Target, an AAA+ ATPase domain-containing protein from a Thermoproteota archaeon: MEGMDYSRLRGMRTLIVGEVGSGKTTLTAELLAQAIKAEPIEAITVLDFAPRSFTARGLKAGGAIDEYIQLPRELRYIKACVRGPRLQSKTRVEALAIARENARETSRLLEAYIRSPTPVLFVNDVTIHLHAGSLSLLTRALEEAQTAILNAYRGVRIPAEPLEITERERRGVAELAKRVDVVVELLPI

Starting design, a 65-residue minibinder: MLLQIIAAVLFLISLFPPSKKGKHKLIRNAYDEDDDDDDDGKFSVEVTIETKSDGTRDVEVEVKR

In silico complex, binder last:
């Protein structure tokens, strides 16, 4: 977290994983702050798939990058309008509908990135896409960047129901972890 | 393959300089130098780093194929 060096990750695809509250978004934001200093500002795109921070069922969850650091006005920062399917729904049907709505929004942003890519790509909370979105679309977007840094939820504190979302999430994160160059897992202690 | 494992370990350690206490697992997905099907295709190097309260670092390494 503190002190991880962005320059060592240039030219690679890196996935950061951890529980709610593990510091994965903080680490992503810290790496982004370094990238902004190290790269031409126009070389960086940030796709933010996280819902804004919220509390539900005793958990603090979500968190967009601009809640963690001040972003320069010139930065290509694009935030999806999404909700947490499991924590911000009342029924299984609603959770599945939210996951599909989220995937339409995240897919739109991924397609726009592919049409106008940059050498450096940051993606906050790819898990929101993976609930119902295409992994191949995500990997196509990653292939357009020379450097990519993304994060995903991996944990058990978010309730597992509905299992359809949770199973897609876990499979998608596991498959993505095999396709990137570096995985950073923030472990609880 | 040995040189590639050593390089991966050194790379992963360099990502995480000494800092606050904590435990992290770092994984490097890699290919052997001859990725055209010698007997050494894809492999992964996992490094687990724990920085203790007295400032010492425990490092564990695992190689997976």
């Amino acid at each position: 977290m503190e002190g991880m060096d962005y320059s060592r990750l240039r030219g690679m695809r890196t996935l950061i994983v951890g529980e709610v509250g593990s510091g994965k978004t903080t680490l992503t934001a810290e790496l982004l702050a370094q990238a902004i200093k190290a790269e031409p500002i126009e070389a960086i795109t940030v796709l933010d798939f996280a819902p804004r921070s919220f509390t539900a069922r005793g958990l603090k969850a979500g968190g967009a990058i601009d809640e963690y650091i001040q972003l320069p006005r010139e930065l290509r920062y694009i935030k999806a309008c999404v909700r947490g399917p499991r924590l911000q729904s009342k029924t299984r049907v609603e959770a599945l509908a939210i996951a599909r709505e989220n995937a339409r929004e995240t897919s739109r942003l991924l397609e726009a990135y592919i049409r106008s890519p940059t050498p450096v790509l940051f993606v906050n909370d790819v898990t929101i896409h993976l609930h119902a979105g295409s992994l191949s679309l995500l990997t196509r977007a990653l292939e357009e960047a020379q450097t990519a840094i993304l994060n995903a939820y991996r944990g058990v504190r978010i309730p597992a129901e509905p299992l359809e979302i949770t199973e897609r999430e876990r499979r998608g994160v596991a498959e993505l972890a095999k396709r990137v160059d570096v995985v950073v897992e923030l472990l609880p202690i | 393959m040995l040189l590639q494992i050593i390089a991966a370990v050194l790379f992963l350690i360099s990502l995480f300089p000494p800092s606050k206490k904590g435990k992290h697992k770092l994984i490097r997905n890699a290919y052997d130098e001859d990725d055209d099907d010698d007997d050494d295709g894809k492999f992964s190097v996992e490094v687990t780093i724990e920085t203790k309260s007295d400032g010492t670092r425990d490092v564990e390494v695992e190689v997976k194929r």

The site comprised the target's C-terminal strand and its neighbouring N-terminal segment. Binder residues 23–29 paired with the strand, while binder helix residues F11, S14 and L15 gathered around target R8. All structures and binding outcomes were estimated computationally, and none was measured. Each candidate was made from the running best, initially the starting design, and its substitutions were kept only where stated.

Candidate 1 carried L12M/K23F. Helix residue L12 had grazed target V182, and strand residue K23 had made backbone and packing contacts with target L187. Owing to these substitutions, the complex was predicted to weaken greatly. No reliable pose emerged, leaving the cause unclear.

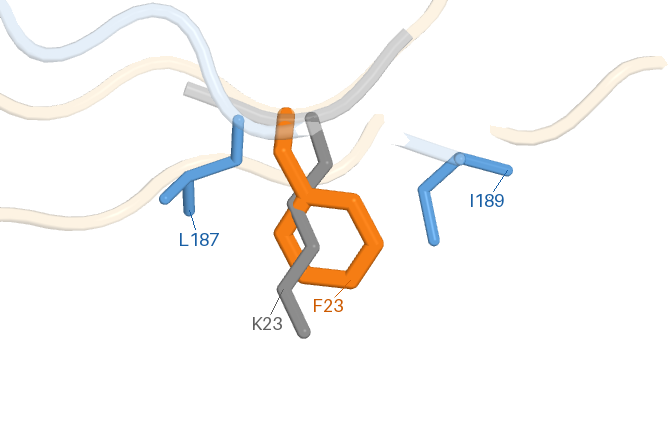
K23F overlaid on the earlier pose, with the old side chain gray, the new one orange, and target L187 and I189 blue. Dashes in these pictures mark polar contacts in a single prediction; only those that persist from model to model count as bonds in the text.

Candidate 2, L12V/K23W/L26F/I27K, changed the same positions and two strand residues, L26 and I27, which had rested on target V184 and V183, respectively. Its predicted affinity trailed far behind the running best's. Its placement was uncertain, although the aromatic rings may have crowded the paired strands.

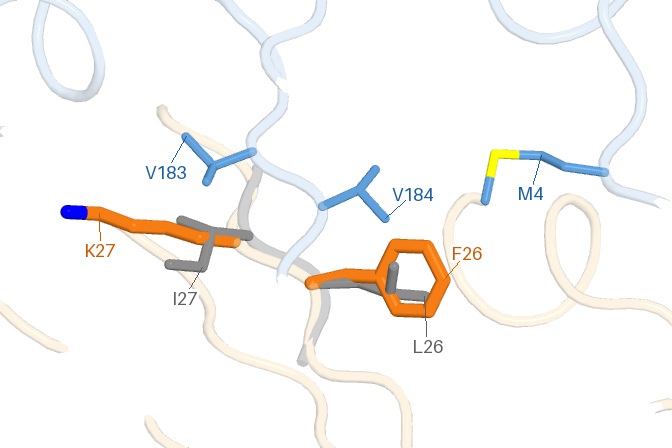
I27K and L26F beside target M4, V183 and V184.

Candidate 3, K23F/H24R, altered the contact with target L187 and a histidine that had brushed target E185–L187. In the model, this binder greatly underperformed the running best. Without a dependable pose, neither substitution could be singled out.

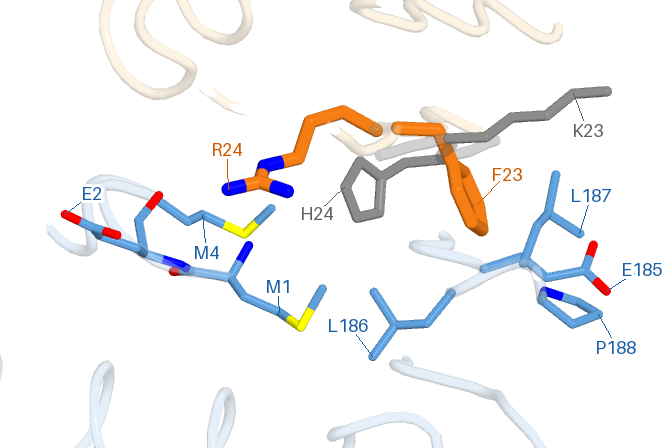
H24R and K23F overlaid on the earlier pose near target M4 and E185–P188.

In candidate 4, S19R/L26Y, loop residue S19 had lacked a steady partner, whereas L26 had lain against target V184. According to the prediction, the variant bound far worse than the running best. Its contacts were unresolved, but tyrosine may have fitted the leucine's space poorly.

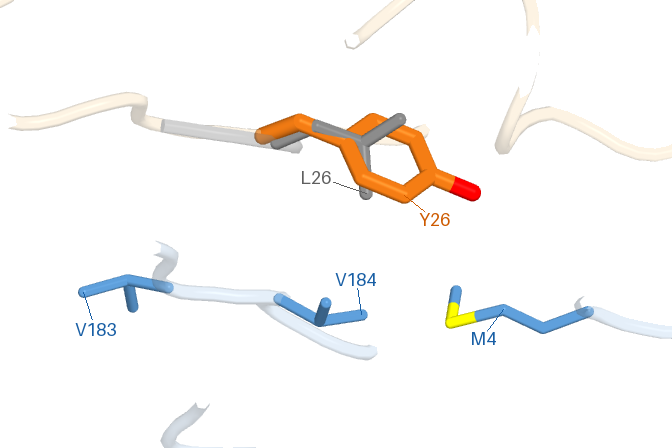
L26Y beside target M4, V183 and V184.

Candidate 5, K23D/N29I, changed both ends of the pairing. K23 had met target L187, and N29 had hydrogen-bonded to the target backbone at A177, V180 and D181. With these substitutions, the modelled complex weakened sharply. No trustworthy pose resulted, possibly because isoleucine lacks asparagine's hydrogen-bonding amide.

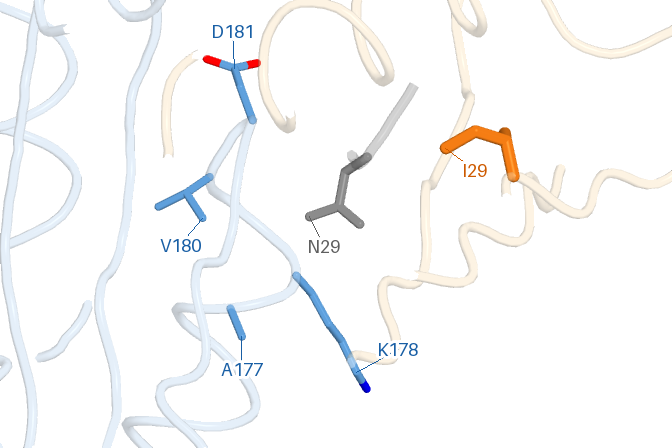
N29I overlaid on the earlier pose near target A177, K178, V180 and D181.

Candidate 6, L26F/N29L, replaced the leucine on target V184 and the same backbone-binding asparagine. The computed affinity fell far below the running best's. The binder could not be placed reliably; leucine approximates asparagine in size, so lost polarity was one plausible cause.

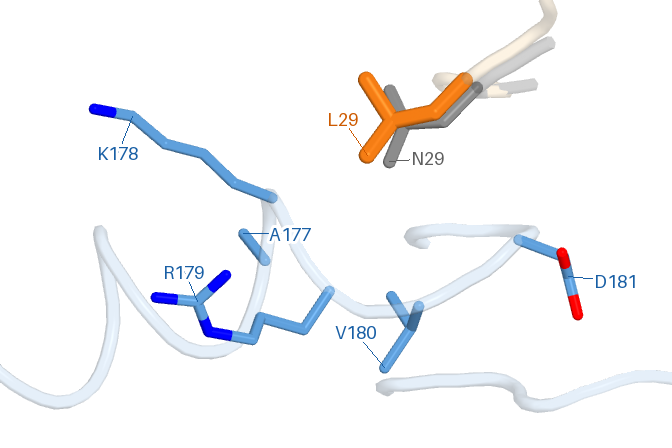
N29L beside target A177–D181.

Candidate 7 carried I27T alone, at a strand position that had paired with and leaned on target V183. This binder outperformed the running best in predicted binding, and I27T was kept. T27 preserved both contacts, while binder H24 settled against target L186 and binder K25 gained packing and a salt bridge with target E185. Threonine retains the β-branching that suits strands, and its smaller size may have let the neighbours seat more closely.

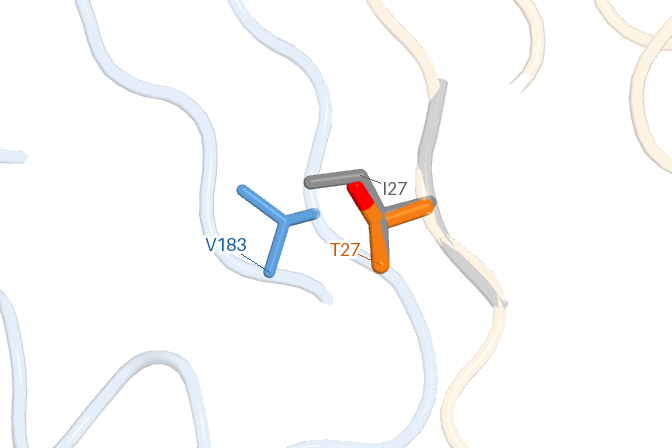
I27T beside target V183.

Candidate 8 introduced L15Q/S19K/K21V/N29F. L15 had contacted target M4, R8 and L9, and N29 the target backbone; in the binder loop, S19 had skimmed target M1 and E2, and K21 had no stable partner. The variant was predicted to bind far worse than the running best. No clear pose emerged, though losing either leucine's packing or asparagine's hydrogen bonds could have contributed.

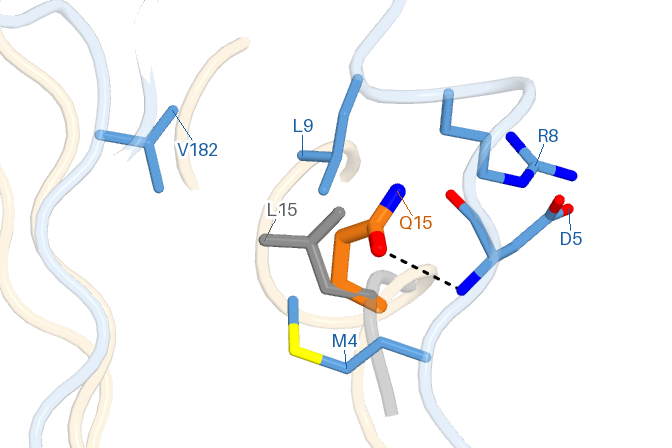
L15Q among target M4, R8, L9 and V182.

Candidate 9 carried F16W/G22Y/K25H/N29V. Loop residue F16 had touched target M4 and V184, G22 had grazed target I189, K25 had bridged to target E185, and N29 had held the target backbone. Owing to these changes, the predicted complex weakened greatly. Its geometry was uncertain, but mostly neutral histidine would be a poor salt-bridge partner.

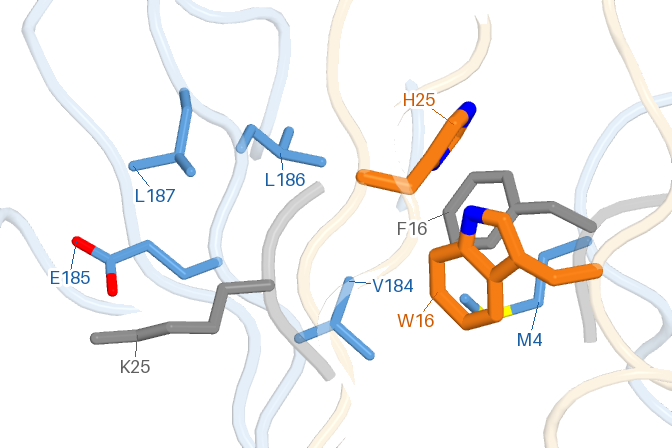
K25H and F16W overlaid on the earlier pose near target M4 and V184–L187.

Candidate 10, F11I/F16M/K25H/N29Y, revisited three of those positions and changed F11, which had nestled against target R8, M12 and V182. Its expected affinity lagged far behind the running best's. With no credible pose, the loss could not be traced to any one contact.

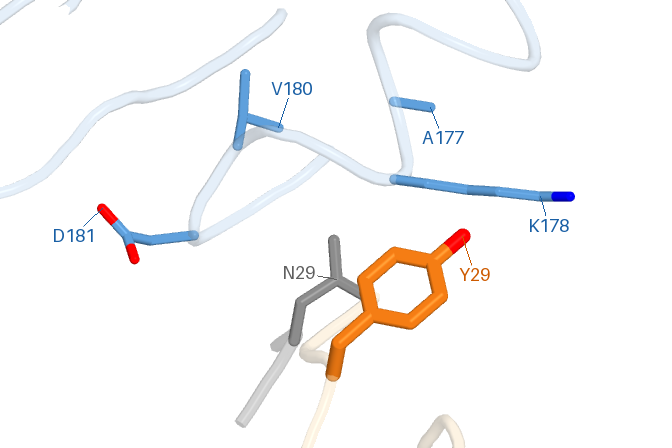
N29Y beside target A177, K178, V180 and D181.

Candidate 11, H24F/Y31V, changed the strand histidine on target L186 and a tyrosine without lasting target contact. This binder surpassed the running best in modelled binding, and both substitutions were retained. F24 still met L186, while V31 remained unengaged. A nonpolar ring probably suited the target leucine better, although H24F was not tested alone.

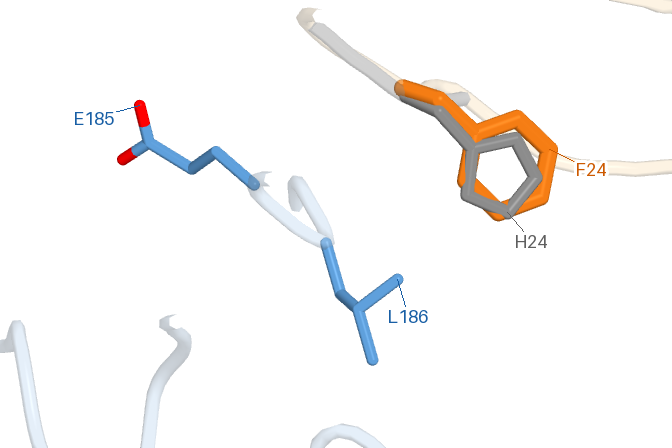
H24F beside target E185 and L186.

Candidate 12 carried L3R/F16I/K20R/K52R. In the loop, F16 had rested on target M4 and V184, and K20 had brushed target E2; L3 and K52 had no steady target partners. According to the prediction, it bound better than the running best, and all four substitutions were carried forward. R20 formed a salt bridge with target E30, binder R28 regained one with target D181, and I16 only grazed M4. R3 and R52 stayed off the interface. Charge pairing, helped by arginine's reach, may have outweighed the lost packing.

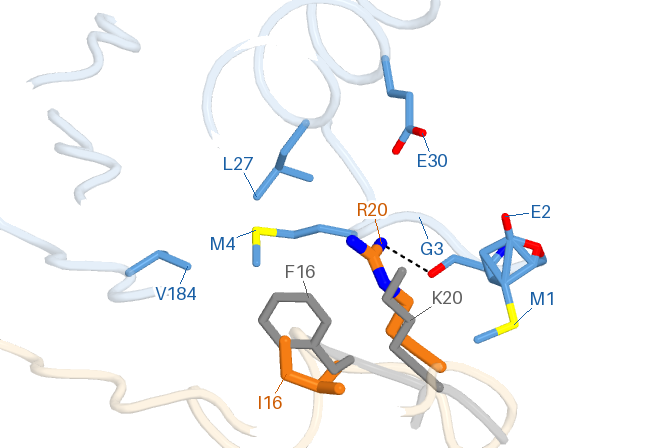
K20R and F16I near target E2, M4, E30 and V184.

Candidate 13 introduced S14M/L15Y/S19M/R20M. S14 had hydrogen-bonded to target R8, L15 had met target R8 and L9, S19 had skimmed target E2, and R20 had bridged to target E30. With these substitutions, the computed complex weakened substantially. Y15 additionally reached target M4 and V182, and M20 lay on target G3 and M4, but both polar links vanished. Binder F11 and T27 also lost packing, suggesting that added bulk disturbed the fit.

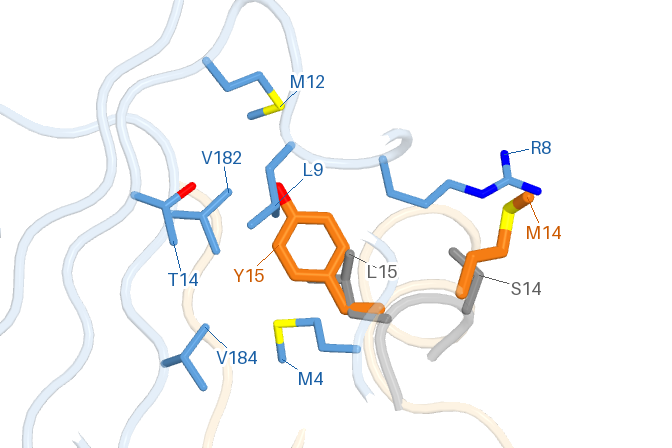
L15Y and S14M among target M4, R8, L9, M12 and V182.

Candidate 14 carried I16F/K23Q/F24M/L26M. I16 had grazed target M4, while K23, F24 and L26 had met target L187, L186 and V184, respectively. The predicted affinity fell far short of the running best's. The new strand side chains kept those partners, but Q23 lacked the backbone bond and F16 found no steady contact. The binder's S14 hydrogen bond and K25 salt bridge also disappeared, suggesting a loosened interface.

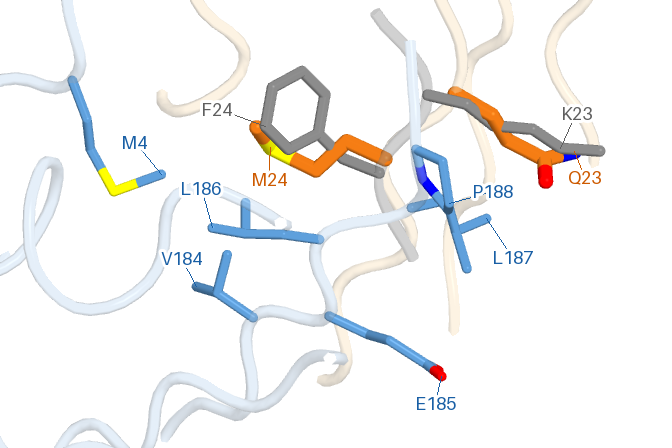
K23Q and F24M along target V184–P188.

Candidate 15 introduced L15N/L26F/R28K/E50K. L15 had contacted target R8 and L9, L26 had met target V184, R28 had bridged to target D181, and E50, on the second strand, had brushed target I189. This binder was predicted to underperform the running best by a wide margin. N15 lost L9, K28 traded its bridge for packing on target M12, and binder K25 lost its bridge too. F26 additionally reached target M4, apparently too little to compensate.

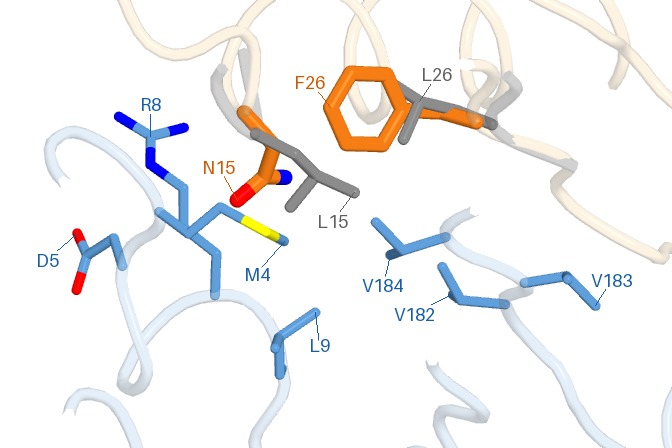
L15N and L26F near target M4, R8, L9 and V184.

Candidate 16, S14I/F24Y/L26I/N29T, changed the partners of target R8, L186, V184 and the backbone around V180, respectively. In the model, it bound far worse than the running best. Packing persisted at the first three positions, and binder S19 gained a hydrogen bond to target E2. However, I14 and T29 made none of their predecessors' hydrogen bonds, which likely contributed to the decline.

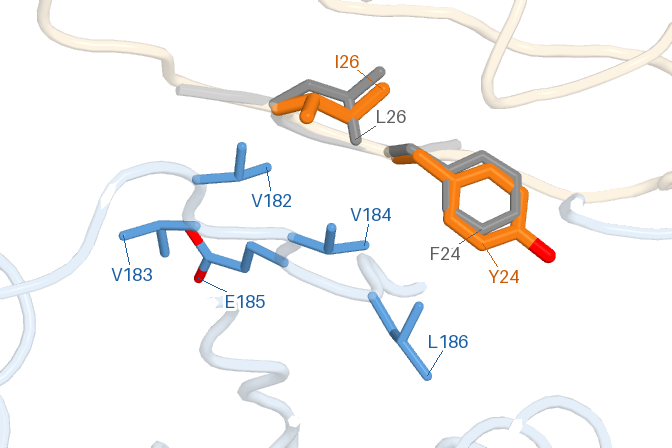
F24Y and L26I along target V182–L186.

Candidate 17, G22L/N29Y, replaced the loop glycine near target I189 and the asparagine bonded to target A177, V180 and D181. Owing to this pair, the complex was expected to weaken greatly. Both new residues merely skimmed the target, while binder S14 lost its hydrogen bond and binder T27 its packing. Tyrosine probably could not reproduce the compact amide's bonding geometry.

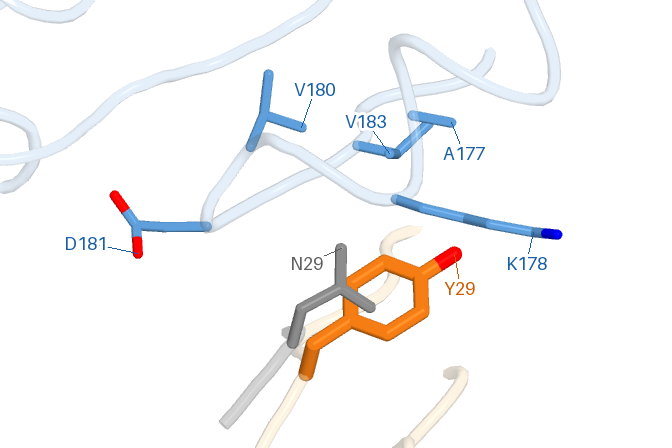
N29Y near target A177, V180, D181 and V183.

The overall best was candidate 12, which carried L3R/F16I/K20R/H24F/I27T/Y31V/K52R relative to the starting design and was predicted to bind far better than it.

Final design: MLRQIIAAVLFLISLIPPSRKGKFKLTRNAVDEDDDDDDDGKFSVEVTIETRSDGTRDVEVEVKR

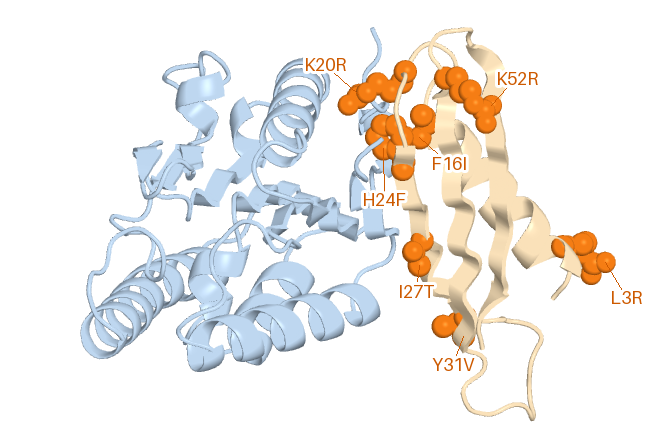
The final complex, with the target pale blue, the binder pale orange and side chains differing from the start as orange spheres.

The predictions favored a binder strand whose positions 23, 25, 27 and 29 paired with the backbone of target L187, E185, V183 and D181. Along it, they preferred nonpolar F24 and L26 against target L186 and V184, a small β-branched T27, and the N29 amide for the target backbone at A177 and V180. On the binder helix, hydrophobic F11 and L15 covered the patch around target R8, to which the small, polar S14 hydrogen-bonded. Basic R20, K25 and R28 complemented target E30, E185 and D181. The predictions argued against replacing binder K23, L26 or N29, making position 15 polar, or trading hydrogen bonds and salt bridges for hydrophobic bulk, although these changes were only examined in combinations, so their individual costs remained unknown.